The target was a bacterial Swt1-like HEPN domain-containing protein.

Target sequence: MTDIRKDLRDYMFRGLMFESEAGQFQAAGIQVGADHSQAEERLLSEALAPFGVSRRNGALEMARLYAVLHCFENEVRSLIRETLEEKEGPEWANKLPAKIKQHAESRQKTAFDDSWLEGEKSDILGFVDFGQLASIILESWKHFEALMPSQHWLKQRMDELEKARNFIAHNRMLLPSEFQRIYMYVADWNRVIGL

Starting minibinder sequence: MSEDEVLIEVAKLIGQARSVLARVLLFRLLFESDSIDELIEGTKKFIKDREEDLAETKDPGYRERLENAIEIGKKILELLEKYAREQS

The two are predicted to dock like this:
């Protein structure tokens, strides 16, 4: 066989396959989330209208980056859950590091007590901090070592992405080169692991 | 259908898997196989491993993800085996 698979990988991570999948959803009449709802666009425009153009534009640039990190983080959570479920069985959550599990359970309980926020609350990994996701993988490394090059590769990328995520969570602007570095780390992860 | 077209269709099927782990395993198989025959054998193993887990688990969510992964794997296998027959 030719090296077409390497070219296919590059096309997929440059969006060729993801564009095709989004087209399938649109062709089937399935709207792709909040990205393209006309009602949501109008609500966003009205909510942003009182603010200056520079602040709105900066916030929208950071929102695009957050969408990438949001997808990435939840894909990592799903990979962890599914791998541990396969290797440890239905009680996989009991195998999480005790301190991480306890902290996540406390946050989960608080979320269930909040009467006006009804979003997804049942997945304990949704209440694990981004930085703790790497710790979970490292504590169960034997289950993940076939999927990743090394512990150092994992830690380096997760630490840098955590810094960026925390910066965004504090509403701080990143430099253009910092945007590029984050996109490169996410792309490198996808190329190596196949998310 | 050319080999490139077949591999693109395989990648599209993999993208339909609802399980992140299934997508990761199948993409790795796609990118690491050196031949269509190796890809076929790897897909068969993928299906068999999932069928074995399905026979042993009672968790409804895990069962649903396994059933979807098996369905995707079988569609991939059918596509690959059709291509291989047309090359003989």

Every structure and every effect on binding described here came from computation, not from experiment.

## Round 1: Gln16Asn and Val24Trp

The binder substitutions Gln16Asn in helix 1 and Val24Trp in helix 2 were together predicted to be severely damaging. Gln16 had made no steady contact, whereas Val24 had rested against target Ile193 and Leu195. The variant could not be placed confidently, perhaps because an indole was too large for that hydrophobic patch.

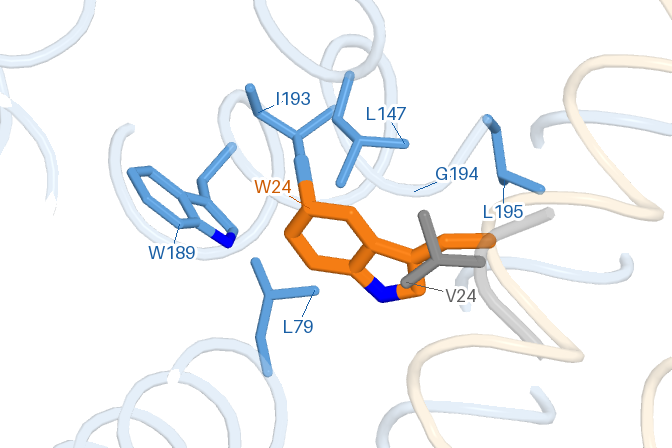
Val24Trp is shown with the old side chain gray, the new one orange and target residues, including Ile193 and Leu195, blue. The close-ups each come from a single predicted structure, whose polar contacts are dashed; some don't hold up in repeat predictions, and the text doesn't count them.

## Round 2: Ala11Leu and Val24Met

Pairing Ala11Leu in helix 1 with Val24Met made the design far less likely to bind, by the model. Ala11 had only grazed target Leu8 and Met12, and no reliable pose emerged. A second loss involving Val24 suggested a need for its compact shape, although neither round isolated it.

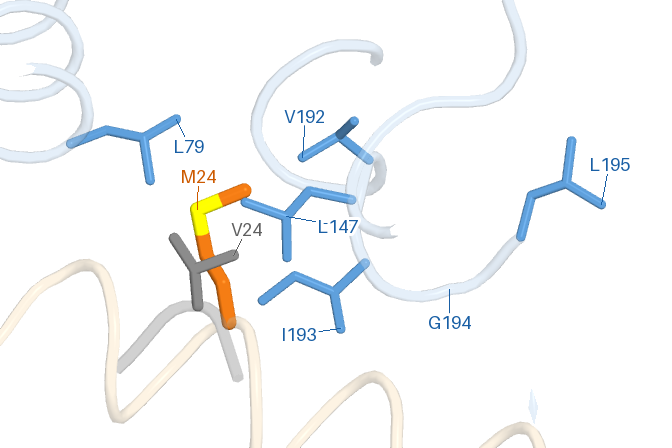
Val24Met is shown among target Leu79, Leu147, Ile193 and Leu195.

## Round 3: Phe27Arg

Phe27Arg in helix 2 was predicted to be tolerated, but was not kept. The ring had lain against target Met17 and Gly194; arginine met Met12 and Gly194 and hydrogen-bonded to the backbone of Gly194 and Leu195. These bonds, with a new salt bridge from binder Arg65 to target Glu82, may have offset the lost aromatic packing.

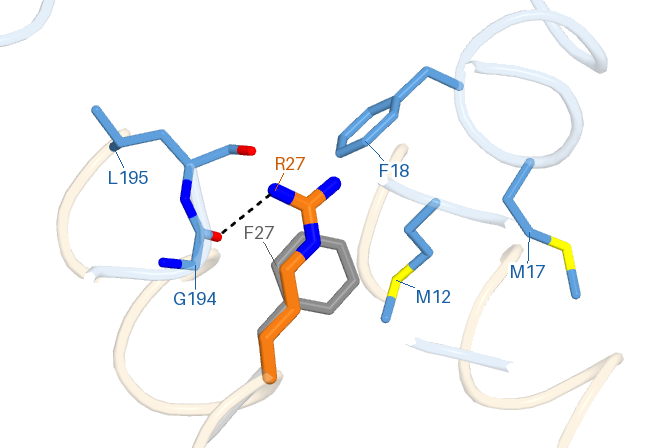
Phe27Arg appears with target Met12, Met17, Gly194 and Leu195.

## Round 4: Arg23Met and Arg28Val

Arg23Met and Arg28Val, both in helix 2, were predicted to destabilize the complex greatly. Arg23 had formed a salt bridge with target Glu75, and Arg28 a hydrogen bond to the backbone of target Ala146. Neither nonpolar replacement could make such bonds, a plausible reason why the pose became uncertain.

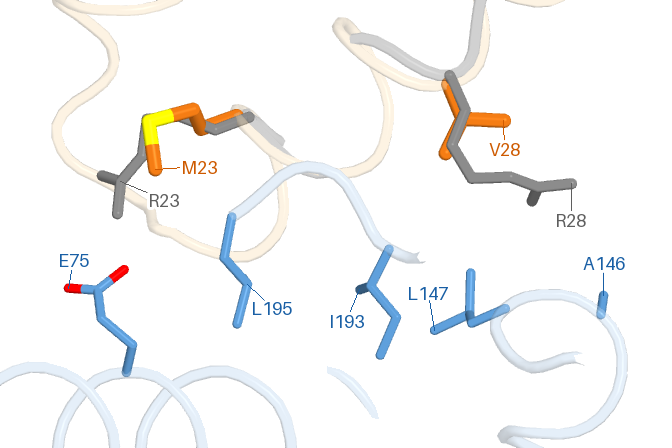
Arg23Met and Arg28Val are overlaid on the earlier pose near target Glu75 and Ala146.

## Round 5: Tyr62Phe

With Tyr62Phe in helix 4, the model found binding much less likely. Tyr62 had leaned on target Glu85, and removing just its hydroxyl left no dependable pose. A polar ring tip may have suited this acidic surface, but packing alone did not explain so large a loss.

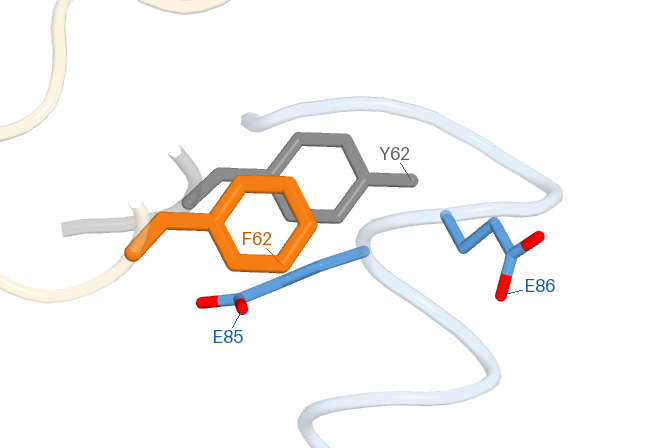
Tyr62Phe is drawn beside target Glu85 and Glu86.

## Round 6: Ala11Arg and Arg65Tyr

Ala11Arg combined with Arg65Tyr in helix 4 was predicted to be highly damaging. Ala11 had contributed little contact, while Arg65 had formed a salt bridge with target Glu85 despite lying near target Arg81. Tyrosine could not preserve that charge pairing, but the pose was unresolved and this round could not separate the two substitutions.

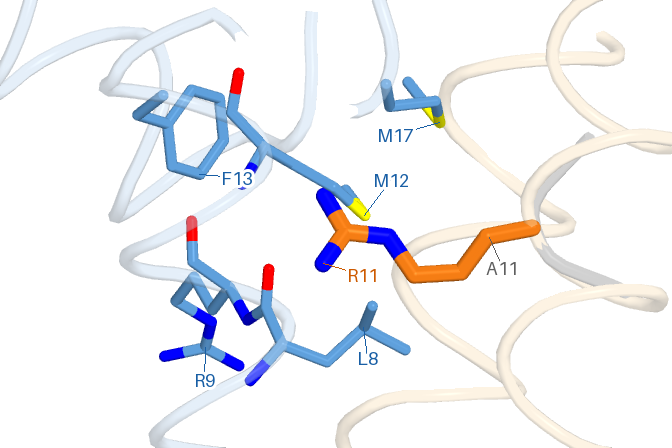
Ala11Arg is overlaid on the earlier pose near target Leu8, Met12 and Met17.

## Round 7: Tyr62Phe and Arg65Glu

For Tyr62Phe with Arg65Glu, the prediction was a strongly destabilized complex. Both original residues had contacted target Glu85, and the variant had no trustworthy placement. Glutamate could have turned attraction into repulsion, although Tyr62Phe alone had already caused a large loss.

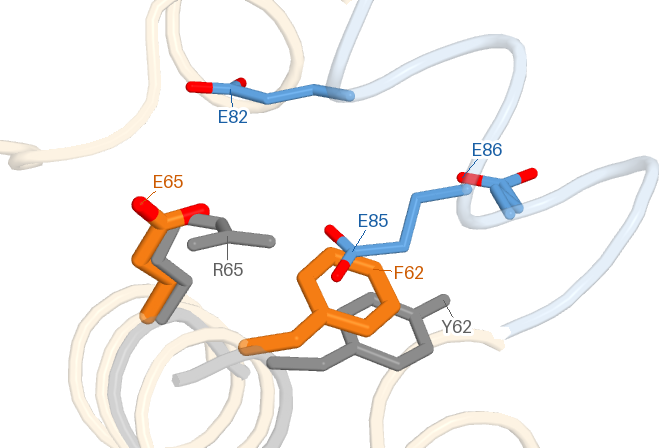
Tyr62Phe and Arg65Glu are overlaid on the earlier pose beside target Glu82, Glu85 and Glu86.

## Round 8: Leu7Met and Leu21Val

Leu7Met in helix 1 and Leu21Val in helix 2 left the design less likely to bind, by the model. Leu7 had brushed target Arg5 and Leu8; Leu21 had packed against target Glu82 and Glu86, its backbone hydrogen-bonding to Glu82. No clear pose remained, possibly because valine is shorter and less suited to helices.

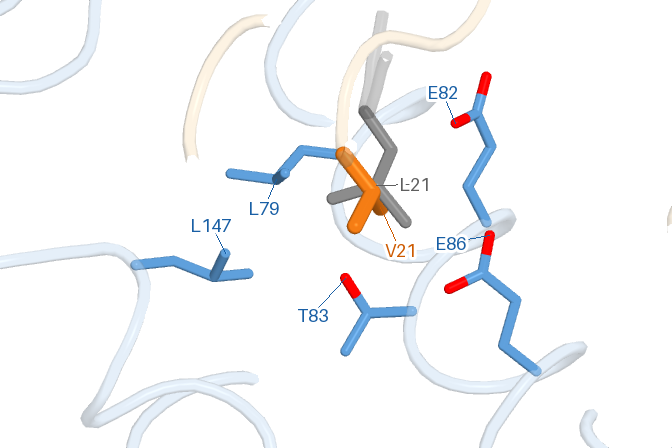
Leu21Val appears with target Leu79, Glu82 and Glu86.

## Round 9: Leu7Phe and Asp34Trp

Leu7Phe and the loop substitution Asp34Trp were predicted to be roughly neutral and were not retained. Phe7 settled against target Arg5, while Trp34 lost the aspartate's faint contact with it. Binder Ile14 and Arg23 gained packing against target Met12 and Leu16, respectively, without net benefit.

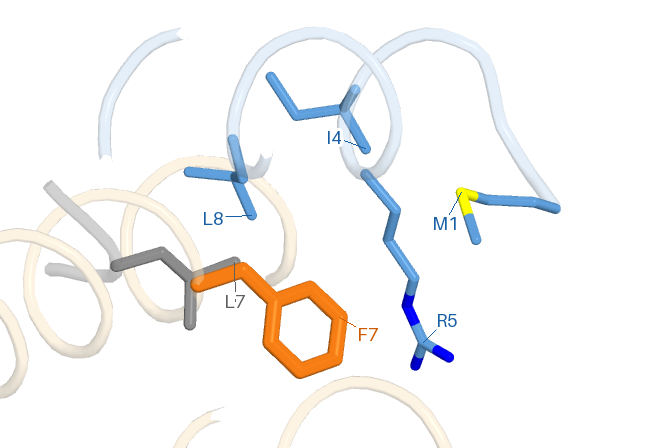
Leu7Phe is shown near target Ile4, Arg5 and Leu8.

## Round 10: Arg23Tyr

On its own, Arg23Tyr was predicted to destabilize the complex severely. It removed the charge that had paired with target Glu75, and the binder's position became uncertain. Together with round 4, this suggested that neither an aromatic nor an aliphatic side chain could replace the salt bridge.

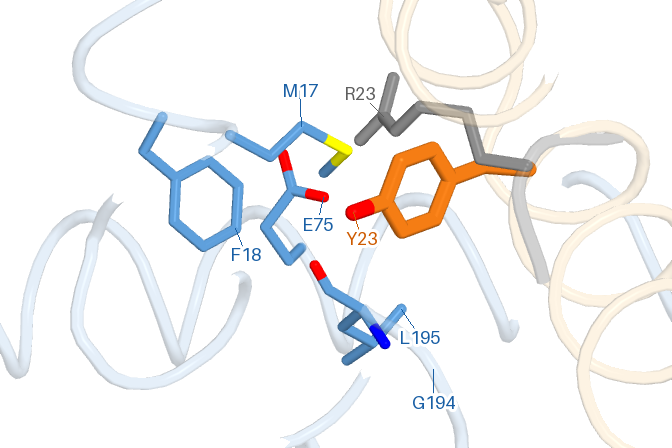
Arg23Tyr is overlaid on the earlier pose near target Met17, Phe18 and Glu75.

## Round 11: Leu21Tyr

Leu21Tyr made binding far less likely in the model. Leucine had fitted against target Glu82 and Glu86, but tyrosine yielded no convincing pose. Since the smaller valine had also accompanied a loss, the site seemed to select for leucine's shape.

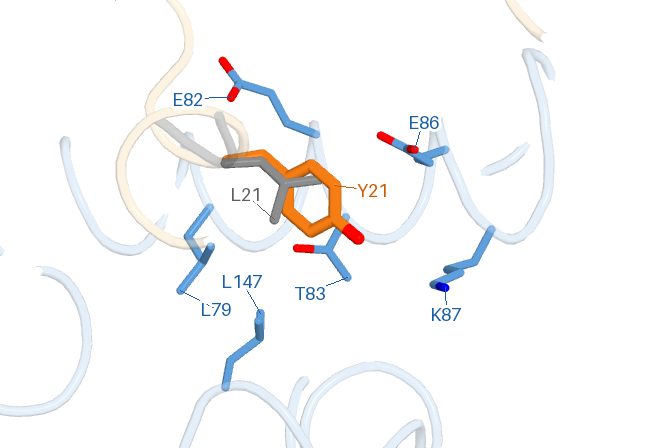
Leu21Tyr is drawn among target Leu79, Glu82, Thr83 and Glu86.

## Round 12: Ala11Arg

Ala11Arg alone was predicted to be advantageous, and this variant became the current lead. Arginine made no steady contact where alanine had grazed target Leu8 and Met12, but the pose shifted. Binder Leu21, Val24 and Phe27 gained packing against target Leu79, Leu147 and Ile193, respectively, while binder Phe31 left target Arg9. The benefit therefore seemed indirect, arising from better hydrophobic seating of helix 2. It also implicated Arg65Tyr in the loss of round 6.

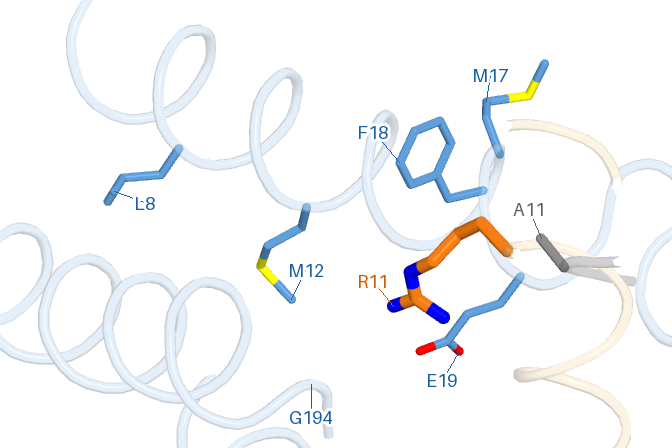
Ala11Arg appears with target Leu8, Met12 and Met17.

## Round 13: Glu32Asp and Tyr62Phe

Adding Glu32Asp in helix 2 and Tyr62Phe to the current lead was predicted to be very damaging. Glu32 had lacked a steady contact and Tyr62 had only skimmed target Glu86, yet no reliable pose survived. Round 5 made the missing hydroxyl the likelier cause.

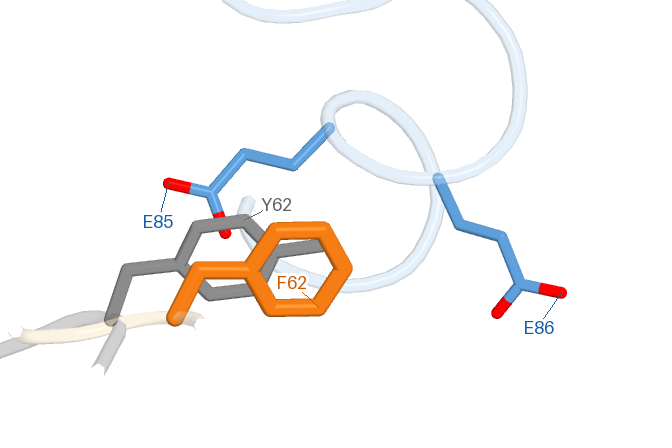
Tyr62Phe is shown next to target Glu85 and Glu86.

## Round 14: Asp34Glu

Asp34Glu left the design about as likely to bind as the current lead, by the model, and was not adopted. Unlike aspartate, the longer glutamate just reached target Arg5. The pose shifted, bringing binder Leu7 against target Leu8 and binder Leu30 against target Met12, to no overall advantage.

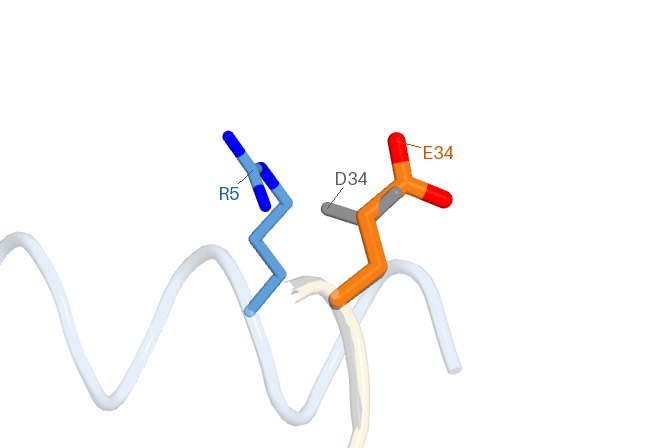
Asp34Glu is shown near target Arg5, with the old binder laid onto the new pose.

## Round 15: Asp34Glu and Lys58Glu

The loop substitutions Asp34Glu and Lys58Glu were predicted to be tolerated, leaving the current lead unchanged. In a shifted pose, Glu34 lightly touched target Met1, Thr2 and Arg5. Position 58 had no steady contact before or after, which may explain why reversing its charge mattered little.

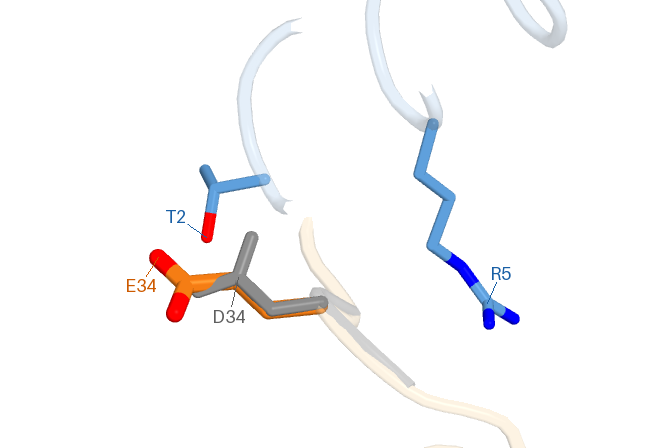
Asp34Glu appears near target Thr2 and Arg5, with the old binder laid onto the new pose.

## Round 16: Arg11Tyr

Arg11Tyr was predicted to destabilize the complex relative to the current lead. Tyrosine gained packing against target Met12, and the pose moved, adding contacts with target Ile4 and Arg5. However, binder Val24 lost target Leu147 and binder Phe27 lost target Ile193, suggesting that the seating of helix 2 outweighed those additions.

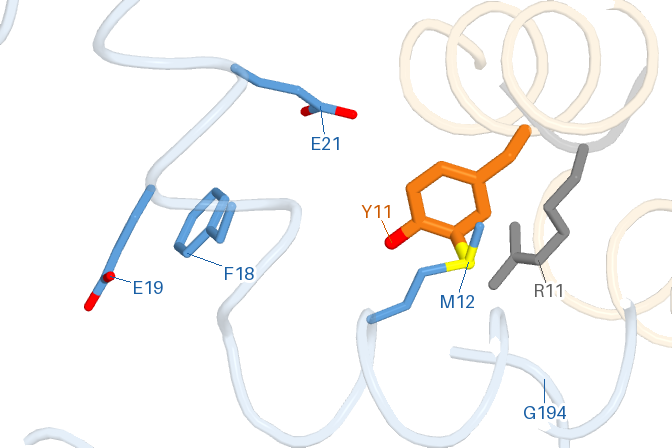
Arg11Tyr is drawn with target Met12, Phe18 and Glu19.

## Round 17: Glu32Asp and Asp53Leu

Glu32Asp together with Asp53Leu in helix 3 was predicted to stabilize the complex greatly, and both were kept. Position 32 still made no steady contact. Asp53 had held a negative charge close to target Glu86, whereas leucine packed against that residue. Exchanging repulsion for packing was the likeliest explanation, although Asp53Leu was never tested alone.

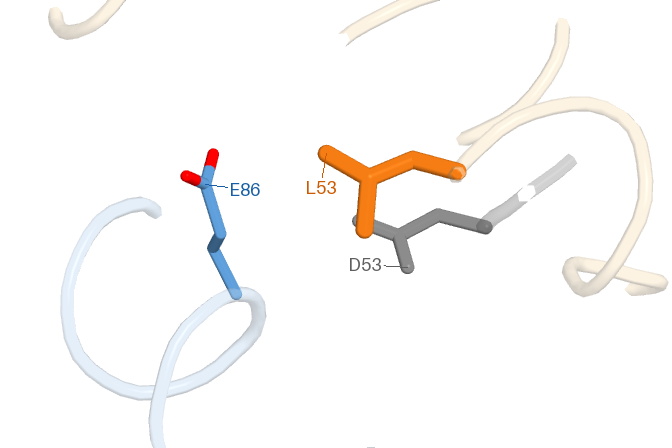
Asp53Leu is shown beside target Glu86.

## The final design

The best design carried Ala11Arg, Glu32Asp and Asp53Leu and was, by the model, far more likely to bind than the starting one.

Final sequence: MSEDEVLIEVRKLIGQARSVLARVLLFRLLFDSDSIDELIEGTKKFIKDREELLAETKDPGYRERLENAIEIGKKILELLEKYAREQS

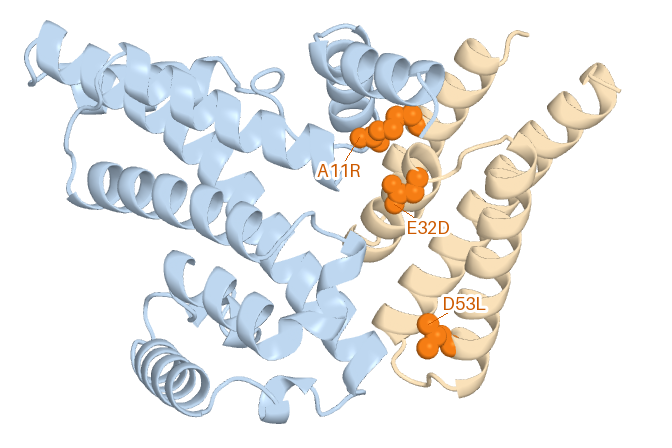
The whole final complex is shown with the target pale blue, the binder pale orange and the substituted side chains as orange spheres.

The confidently predicted interface centered on binder helix 2. The predictions favored modestly sized aliphatic side chains at Val20, Leu21 and Val24, which together covered target Leu79, Leu147, Ile193 and Leu195. Binder Ser19 and the backbone of Val20 and Leu21 hydrogen-bonded to target Glu82, and binder Arg28 to the backbone of target Val192. Arginine was preferred at binder position 11, where it finally lay against target Met12 and Met17.

Along the target's acidic face, the predictions favored positive partners from the binder: Arg23 for Glu75 and Arg65 for Glu82 and Glu85, with the untested Arg50 pairing with Glu86. They also favored tyrosine at position 62 and, probably, leucine over aspartate at 53. Binder positions 27, 34 and 58 tolerated the substitutions tried. The changes to avoid, by the model, were removing the charge of Arg23 or Arg65, deleting the Tyr62 hydroxyl, reshaping Leu21, placing tyrosine at 11 and, on the evidence of paired substitutions only, enlarging Val24.